# Binding a BON Domain, One Mutation at a Time

Our target is a BON domain-containing protein from *Rhodococcus*.

Target sequence: MEFESRLPQYVVAHIRRVFAEDPRTSELGVRVSIRGETVHLSGEVSTQHRKHELESIVAEIYPDVQVHNDIHVVSSAEPQPECEDLT

Starting antibody, heavy chain then light chain: VH: EVQLVESGAEVKKPGASVKVSCKASGYTFTKYHMHWVRQAPGQRLEWMGWILPQVGLTKYSQKFQDRVTITRDTSASTAYMELSSLRSEDTAIYYCARLVSLGRYSSGGYGSSYLDYWGQGTLVTVSS VL: QSALTQPASVSGSPGQSITISCTGTSSDIGNNNRISWFQQHPGKAPKLMLYDVSKRPSGVSSRFSGSKSGNTASLTISGLQAEDEADYYCSSHGGWGDVVFGGGTKLTVL

Predicted structure:
Amino acid sequence: MEFESRLPQYVVAHIRRVFAEDPRTSELGVRVSIRGETVHLSGEVSTQHRKHELESIVAEIYPDVQVHNDIHVVSSAEPQPECEDLT
Amino acid sequence: EVQLVESGAEVKKPGASVKVSCKASGYTFTKYHMHWVRQAPGQRLEWMGWILPQVGLTKYSQKFQDRVTITRDTSASTAYMELSSLRSEDTAIYYCARLVSLGRYSSGGYGSSYLDYWGQGTLVTVSS
Amino acid sequence: QSALTQPASVSGSPGQSITISCTGTSSDIGNNNRISWFQQHPGKAPKLMLYDVSKRPSGVSSRFSGSKSGNTASLTISGLQAEDEADYYCSSHGGWGDVVFGGGTKLTVL
């Protein structure tokens, strides 16, 4: 769609700026991409709450855009690897 | 009670700029997008753009993007629309309007969006 | 750039029902439920009458109803009254918040 090709970099940059500045989120391995009127979120977060917070932030900026939230939650029952004090 | 109170009518010469204000009260100004819409005499409504006051992000209509600047002052709960390089065809009533959006689905959906409250309008007359 | 198409005028007698059409593209209307209708009396700001195709805001008479079929949205006013005489505009909200308006329809109550 012609008008969408003029928007994607601008929209992605704005979403990423808000993600970096919003106290509900921290810089994470979360990727943002645009296709048509859909924002795709991917990457990993530690909780379902955090996954939903990122989607909510997009909704606050662009309430009418579709969000495909493909973020993978690394459950709290999966402890960090033992990169810990063994060194 | 939600109110949007716009600044008074303006008379401008071609080539000048105009800045219309829209003071919001009765709700949390920063949490709702503010749209600007104009209407030339006897003509249709034309969308100009929006601002999300919380973050200051804007989107402009392609028609106006080279001449319009939408800003806000969050401490004054006020949005502004500035239109530059005025021409006679810019003679119109300029409205601010608040966007209400109802939550989106968690994935693959879209929510509800509509302009519920409007300012009373600001007549801008561009004449020699 | 798209605009929504409305008839320039419609008329009806008191007590009758009238319908105003609003036609657009599949992206503006057919696959988009963010369709609103506004009433505008002379010298006044637009007033929201319907949103999401058919939902009424608080305080709007149930005489106003809306529907959509294919790429055409419709506003129906039943029990037509003299005060319904006004201009009526449809609108469609895009995913990035851009708004497309119809050209407006003047309703005359005879």
């Amino acid at each position: 769609m012609e008008f969408e090709s003029r928007l994607p970099q601008y929209v992605v940059a704005h979403i990423r700026r808000v993600f970096a500045e919003d106290p509900r989120t921290s810089e994470l391995g979360v990727r943002v991409s645009i296709r048509g009127e859909t924002v795709h979120l991917s990457g990993e977060v530690s909780t379902q709450h955090r996954k939903h917070e990122l989607e909510s932030i997009v909704a606050e900026i662009y309430p009418d855009v579709q969000v495909h939230n493909d973020i993978h939650v690394v459950s709290s029952a999966e402890p960090q690897p033992e990169c810990e004090d063994l060194t | 009670e939600v109110q949007l109170v716009e600044s008074g009518a303006e008379v401008k010469k071609p080539g000048a700029s105009v800045k219309v204000s829209c003071k919001a009260s009765g709700y949390t100004f920063t949490k709702y997008h503010m749209h600007w819409v104009r209407q030339a005499p006897g003509q249709r409504l034309e969308w100009m753009g929006w601002i999300l006051p919380q973050v200051g992000l804007t989107k402009y209509s392609q028609k106006f993007q080279d001449r319009v600047t939408i800003t806000r002052d969050t401490s004054a709960s006020t949005a502004y629309m500035e239109l530059s390089s005025l021409r006679s065809e810019d003679t119109a009533i300029y409205y601010c309007a608040r966007l209400v959006s109802l939550g989106r689905y968690s994935s693959g959906g879209y929510g509800s969006s509509y302009l519920d409250y409007w300012g009373q309008g600001t007549l801008v007359t561009v004449s020699s | 750039q798209s605009a929504l198409t409305q008839p320039a005028s419609v008329s009806g007698s008191p007590g009758q029902s009238i319908t105003i059409s609003c036609t657009g593209t599949s992206s503006d209307i057919g696959n988009n439920n963010r369709i609103s209708w506004f009433q505008q009396h002379p010298g006044k700001a637009p007033k929201l009458m319907l949103y999401d195709v058919s939902k009424r805001p608080s305080g709007v008479s149930s005489r106003f109803s809306g529907s959509k079929s294919g790429n055409t949205a419709s506003l129906t006013i039943s029990g037509l009254q003299a005060e319904d005489e006004a201009d009526y505009y449809c609108s469609s909200h895009g995913g990035w918040g851009d708004v497309v308006f119809g050209g407006g329809t003047k309703l005359t109550v005879l």

Every structure and every verdict on binding in this talk was computed, the verdicts being read from predicted complexes, and nothing was measured at the bench.

## Where the third loops meet Pro63 to Val65

Let's begin on the light chain, counting residues straight along each chain. Per the model, light Gly97→Tyr probably impaired recognition of the target, and by a wide margin. Gly97 sits in the light chain's third loop, where it only grazed the target's Asp64. With Tyr there, the prediction no longer settled on a way for the two proteins to dock. A large ring had replaced a residue with no side chain, so crowding is a fair inference. The starting design remained the running best.

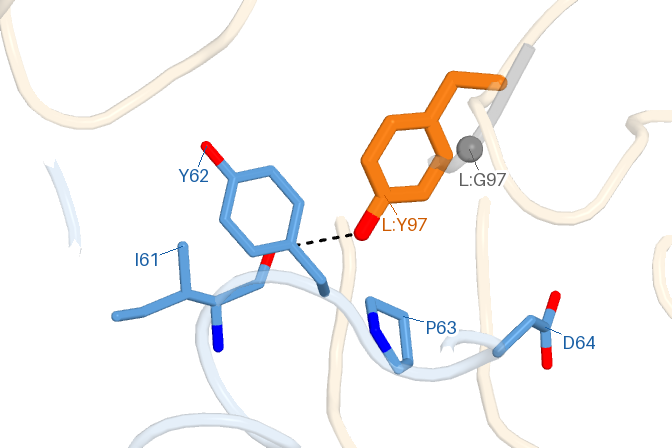
Light Gly97→Tyr, with the old side chain in gray, the new one in orange and the target's Ile61, Tyr62, Pro63 and Asp64 in blue. In every panel, a dashed line is a polar contact in that particular model; the text follows the consensus of the predictions, so the two can differ.

In the next variant, heavy Arg104→Leu/Ser112→Tyr, the interaction with the target was preserved, as far as the prediction could tell. That is surprising. In the heavy chain's third loop, the Arg104 side chain had hydrogen-bonded to the backbone of the target's Pro63 and Val65 and lain against Pro63, Asp64 and Val65. Leu104 gave all that up and touched Ala59 instead. Ser112 had grazed Asp64, while Tyr112 found no lasting partner on the target. The contacts don't explain why so much could go at so little predicted cost. With no gain to bank, the pair was not carried forward.

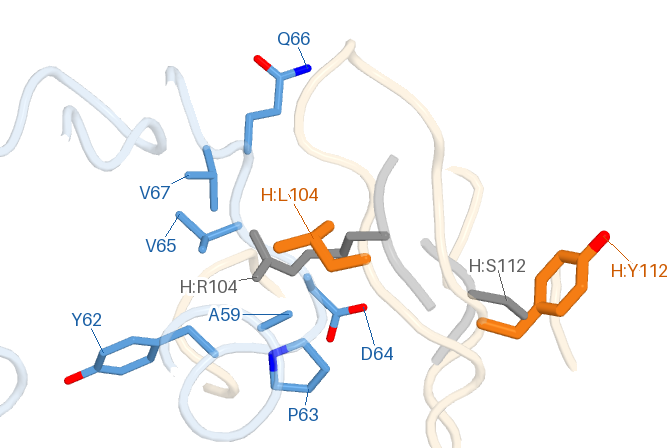
Heavy Arg104→Leu and Ser112→Tyr, drawn with the target's Ala59, Tyr62, Pro63, Asp64, Val65, Gln66 and Val67.

Back on the light chain's third loop, light Gly95→Thr rendered the binder stickier toward the target in the model, a plain improvement. Gly95 had offered only its backbone, paired by a hydrogen bond with the backbone of the target's Val65. Thr95 instead hydrogen-bonded to the target's Glu37 and rested against both Glu37 and Val65. Thr brings a small side chain with a hydroxyl, which probably suits a spot with a charged residue beside a greasy one. This design became the running best, so Thr95 is in everything that follows.

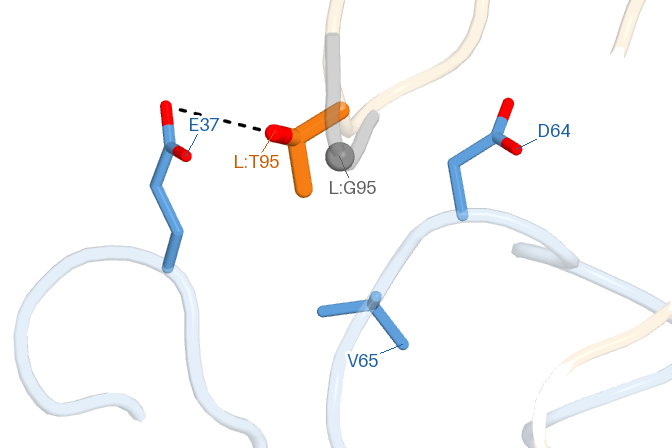
Light Gly95→Thr beside the target's Glu37, Asp64 and Val65.

## The heavy chain's second and third loops

Here's my read on heavy Leu52→Glu/Ser113→Asp: probably a loss in affinity, and a large one. Leu52, in the second loop, had packed against the target's Ile61. Ser113, in the third, had hydrogen-bonded to Asp64. The variant gave no dependable docked arrangement. Both changes look unfavorable on charge: Glu52 would face a greasy residue, and Asp113 would put one negative charge near another. Since they were made together, the blame can't be divided. The running best was unchanged.

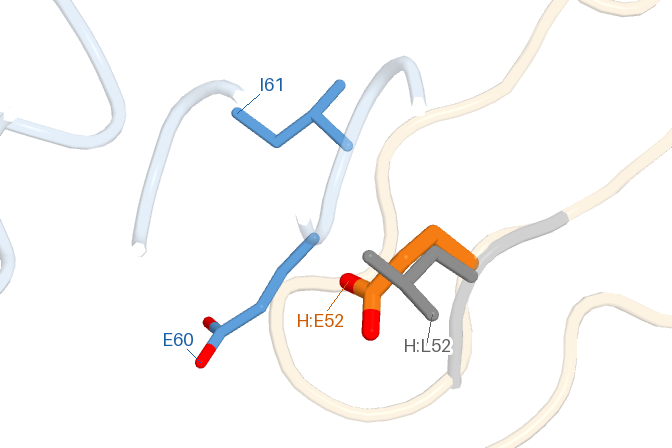
Heavy Leu52→Glu, laid onto the earlier design's pose, with the target's Glu60 and Ile61.

Make heavy Trp50→Phe/Ser106→Asp in this binder, and predicted binding to the target went down, again steeply. Trp50 had stacked its bulk against the target's Tyr62. Ser106, in the third loop, had hydrogen-bonded to Glu55 through both its backbone and its side chain. Neither replacement could be placed reliably against the target. Asp106 would bring a negative charge close to Glu55, a likely cost, but the smaller ring at position 50 may have hurt too. The design was set aside.

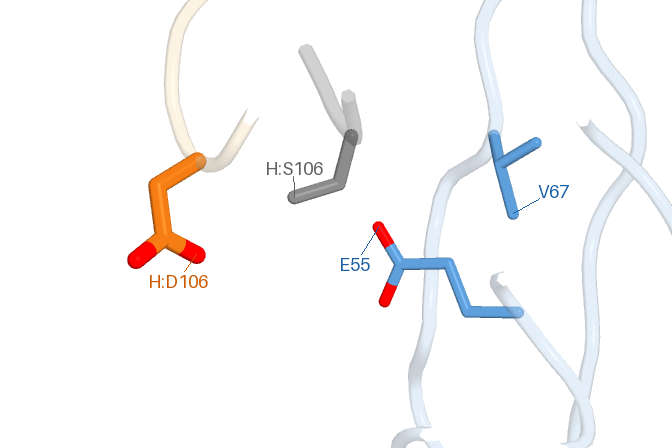
Heavy Ser106→Asp, laid onto the earlier design's pose, with the target's Glu55 and Val67.

Position 106 came up again with a different partner. Per the model, heavy Leu99→Asp/Ser106→Asn probably impaired recognition of the target, and severely. Leu99 had merely brushed the target's Pro63, while Ser106 held the same hydrogen bonds to Glu55 as before. Once more the docking fell apart in the prediction. Asn carries no charge, so repulsion from Glu55 can't account for this result. A charged Asp99 near nonpolar Pro63 is one suspect, though the pair doesn't tell us which change mattered. The running best stood.

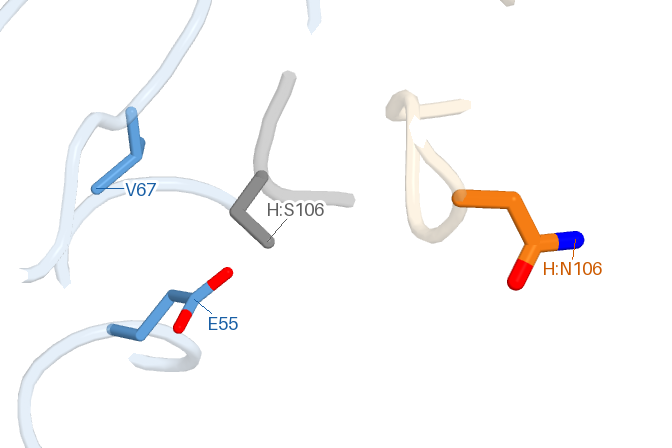
Heavy Ser106→Asn, laid onto the earlier design's pose, with the target's Glu55 and Val67.

## The heavy chain's first loop, and light position 96

In the heavy His33→Asn/Thr58→Trp variant, the interaction with the target was weakened, and the predicted drop was large. His33, in the first loop, had used its side chain to hydrogen-bond to the backbone of the target's Ile61, and it also lay against Pro63. Thr58, in the second loop, had just grazed His14. The variant's docking was too uncertain to read new contacts. Trp is far bulkier than Thr, so crowding at 58 is plausible, but losing His33 could be as much to blame. Neither mutation was kept.

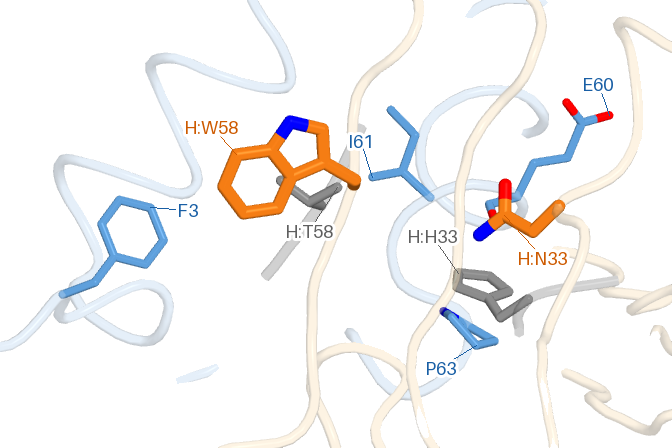
Heavy His33→Asn and Thr58→Trp, drawn with the target's Phe3, Glu60, Ile61 and Pro63.

The next design touched both chains. Heavy Gly111→Thr/light Trp96→Phe rendered the binder stickier toward the target in the model, a plain gain. Heavy Gly111, in the third loop, had made no steady contact; Thr111 hydrogen-bonded to Asp64 and packed on it. Light Trp96 had sat among the target's Val11, Ile34, Val39, Tyr62 and Val65. Phe96 kept all of these but Val39 and added Glu37. The likely reading is that a smaller aromatic ring still filled the greasy patch while Thr111 added a polar contact, though the two effects were never separated. Both mutations moved into the new running best.

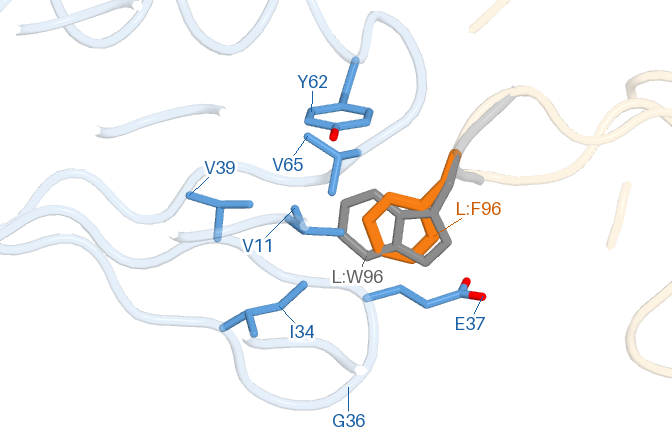
Light Trp96→Phe among the target's Val11, Ile34, Gly36, Glu37, Val39, Tyr62 and Val65.

## Around Asp64

Here's my read on heavy Ser113→Tyr/light Gly94→Asp: probably a loss in affinity, and a heavy one. Heavy Ser113 had hydrogen-bonded to the target's Asp64, and light Gly94 had skimmed the same residue. With both changed, no trustworthy docking emerged. Light Asp94 would place like charge near Asp64, which probably didn't help, but the much larger Tyr113 is an equally good suspect. The running best held.

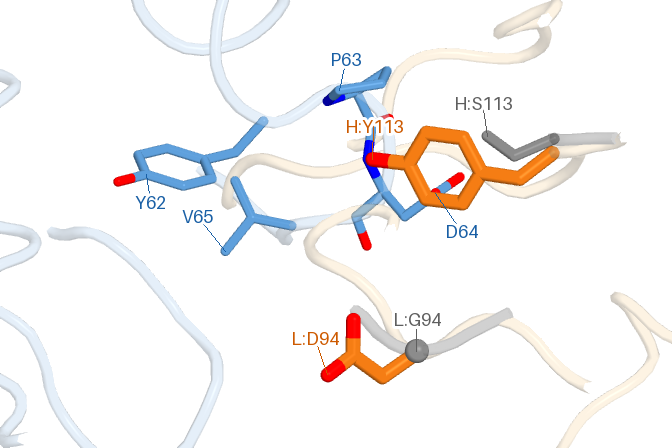
Heavy Ser113→Tyr and light Gly94→Asp, laid onto the earlier design's pose, with the target's Tyr62, Pro63, Asp64 and Val65.

Make light Asp98→Gly in this binder, and predicted binding to the target went down, by a lot. Yet Asp98, in the light chain's third loop, had no lasting contact with the target to lose. The variant simply failed to dock with any certainty, and the contacts don't say why. Any effect would have to be indirect. Asp98 stayed.

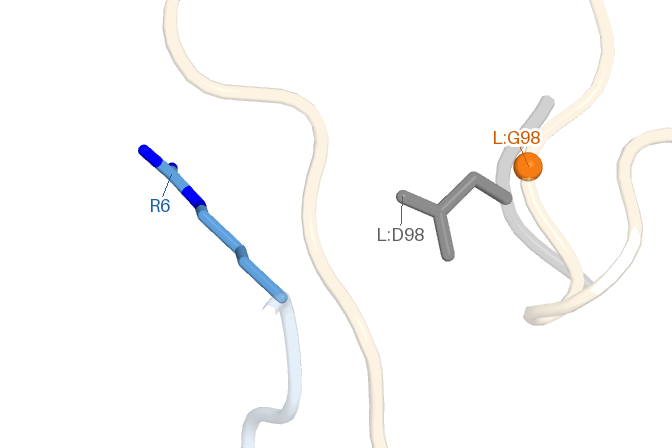
Light Asp98→Gly, drawn with the target's Arg6.

## The heavy chain's side of Ile61 and Asp64

Per the model, heavy Leu57→Glu probably impaired recognition of the target, again by a wide margin. Leu57, in the second loop, had packed against the target's His14 and Ile61. This was a single mutation, so the result belongs to it alone: with Glu there, the docked arrangement was lost. Putting a charge where a greasy side chain had met Ile61 is the likely problem. Leu57 was retained.

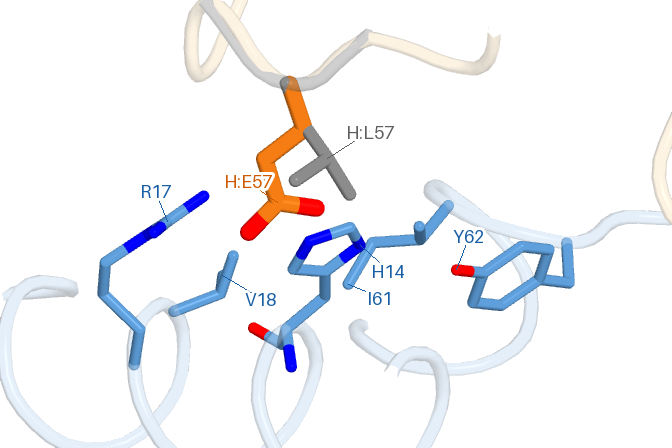
Heavy Leu57→Glu, laid onto the earlier design's pose, with the target's His14, Arg17, Val18, Ile61 and Tyr62.

In the heavy Ser113→Arg variant, the interaction with the target was weakened, and the predicted loss was large. On paper the swap looks attractive, since Arg113 traded Ser113's hydrogen bond to Asp64 for a salt bridge and also packed on Pro63. But the whole binder shifted. Heavy His33 and Ser101 lost their contacts with Pro63, and heavy Val55 lost Val18. The long side chain probably forced that move, and the new salt bridge didn't make up for it. Ser113 remained in the running best.

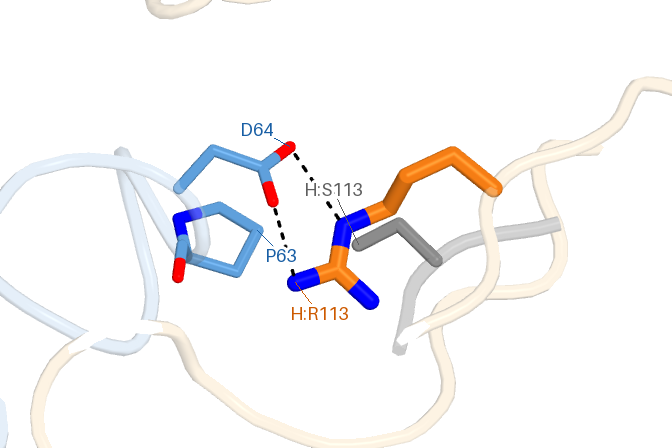
Heavy Ser113→Arg, with the target's Pro63 and Asp64.

Position 52 returned, this time alone. Heavy Leu52→Ser rendered the binder far less sticky toward the target in the model. Leu52 had packed on Ile61, and with Ser there the prediction couldn't commit to a docked position. Ser is small and polar, so the loss of greasy bulk against Ile61 is the natural inference. The design was not adopted.

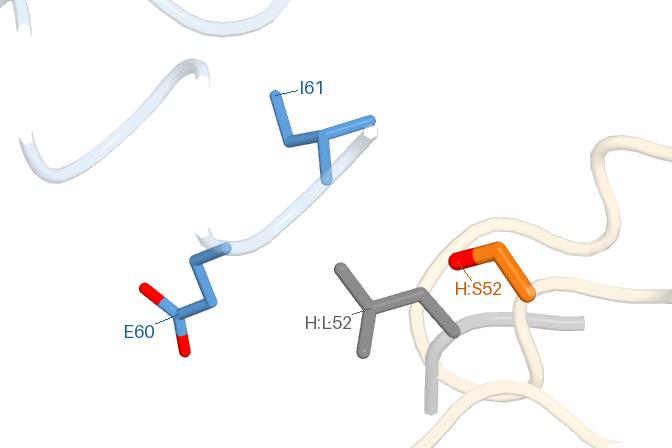
Heavy Leu52→Ser, with the target's Glu60 and Ile61.

## From the light chain back to the heavy

Here's my read on light Thr95→Gly: probably a loss in affinity, and a big one. This put back the starting residue, but now alongside light Phe96 and heavy Thr111. It removed the side chain that had hydrogen-bonded to Glu37 and packed on Glu37 and Val65, and the docking became unreliable. The starting design had managed with Gly95, so the newer neighbors may have come to depend on Thr. Thr95 stayed in place.

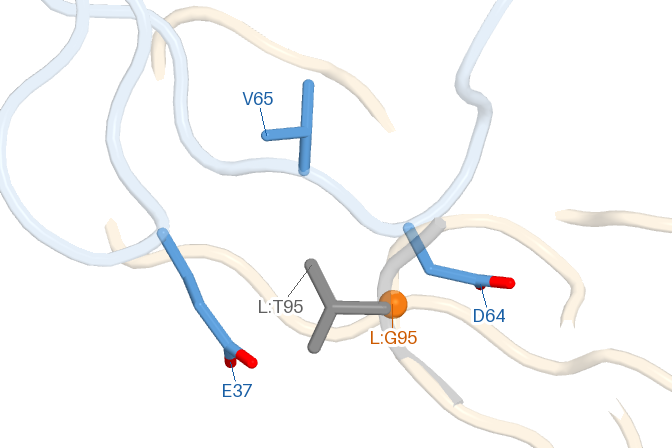
Light Thr95→Gly, laid onto the earlier design's pose, with the target's Glu37, Asp64 and Val65.

Make heavy Val55→Tyr in this binder, and predicted binding to the target went up, a plain improvement. Val55, in the second loop, had touched only the target's Val18. Tyr55 kept that contact, packed on Asp22 as well, and hydrogen-bonded to Asp22, Arg24 and Glu60. Tyr pairs a broad ring with a polar hydroxyl, which probably suits a greasy residue ringed by charged ones. This became the running best.

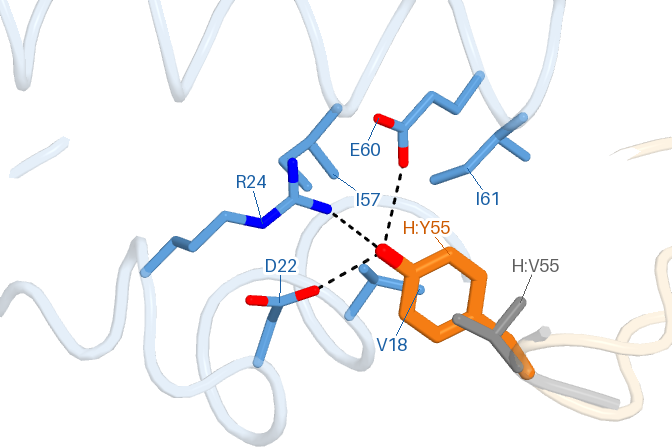
Heavy Val55→Tyr, with the target's Val18, Asp22, Arg24, Ile57, Glu60 and Ile61.

Per the model, heavy Gly103→Ser probably left recognition of the target intact. Gly103, in the third loop, had no steady contact, and Ser103 only skimmed Ala59 and Pro63. Such faint touches would be expected to change little. The running best kept Gly103.

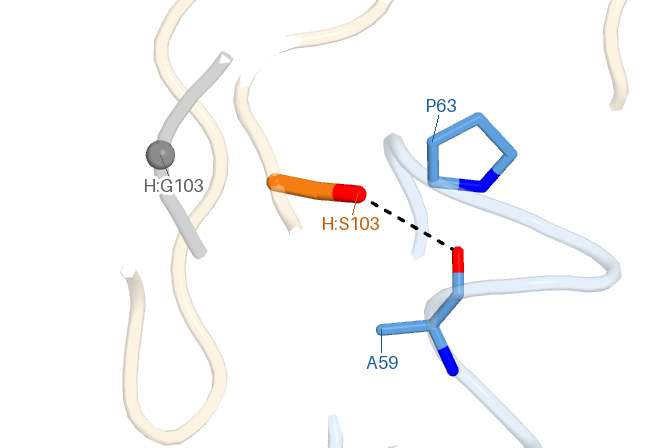
Heavy Gly103→Ser, with the target's Ala59 and Pro63.

## The final design

The overall best was therefore the design that gained heavy Tyr55, carrying light Thr95, light Phe96 and heavy Thr111 as well. It was predicted to bind far better than the starting antibody.

Final antibody, heavy chain then light chain: VH: EVQLVESGAEVKKPGASVKVSCKASGYTFTKYHMHWVRQAPGQRLEWMGWILPQYGLTKYSQKFQDRVTITRDTSASTAYMELSSLRSEDTAIYYCARLVSLGRYSSGGYTSSYLDYWGQGTLVTVSS VL: QSALTQPASVSGSPGQSITISCTGTSSDIGNNNRISWFQQHPGKAPKLMLYDVSKRPSGVSSRFSGSKSGNTASLTISGLQAEDEADYYCSSHGTFGDVVFGGGTKLTVL

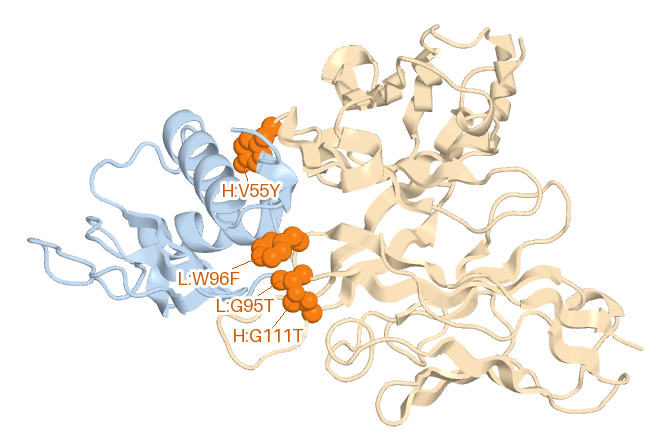
The whole final complex, with the target in pale blue, the binder in pale orange and the side chains that differ from the start as orange spheres.

## What this target wants from a binder

The predictions favor a greasy heavy second loop against the target's Ile61. Leu52 and Leu57 should stay nonpolar: Ser at 52 and Glu at 57 each failed alone. Trp50 against Tyr62 is worth keeping, though its only replacement was tested in a pair. At 55, Tyr is favored for reaching Val18 and the charged residues around it.

Asp64 wants small polar partners from the heavy chain. Ser113 is best left alone, since Arg failed there by itself, and Asp and Tyr failed in pairs. Thr111 looks helpful, but it arrived together with light Phe96. Light Arg34 forms a salt bridge with Asp64 in the final model and was never varied.

On the light chain, the predictions favor Thr at 95, near Glu37 and Val65, and an aromatic residue at 96 for the greasy patch around Val11, Ile34, Tyr62 and Val65. Avoid bulk at Gly97, and keep Asp98 even though its role is unexplained.

Other advice is softer. His33 and Ser106 make hydrogen bonds worth protecting, but both were changed only in pairs. Arg104 seems more replaceable than its contacts suggest, at least when Ser112 changes with it. And as Arg113 showed, one stronger contact is a poor bargain if it shifts the rest of the binder.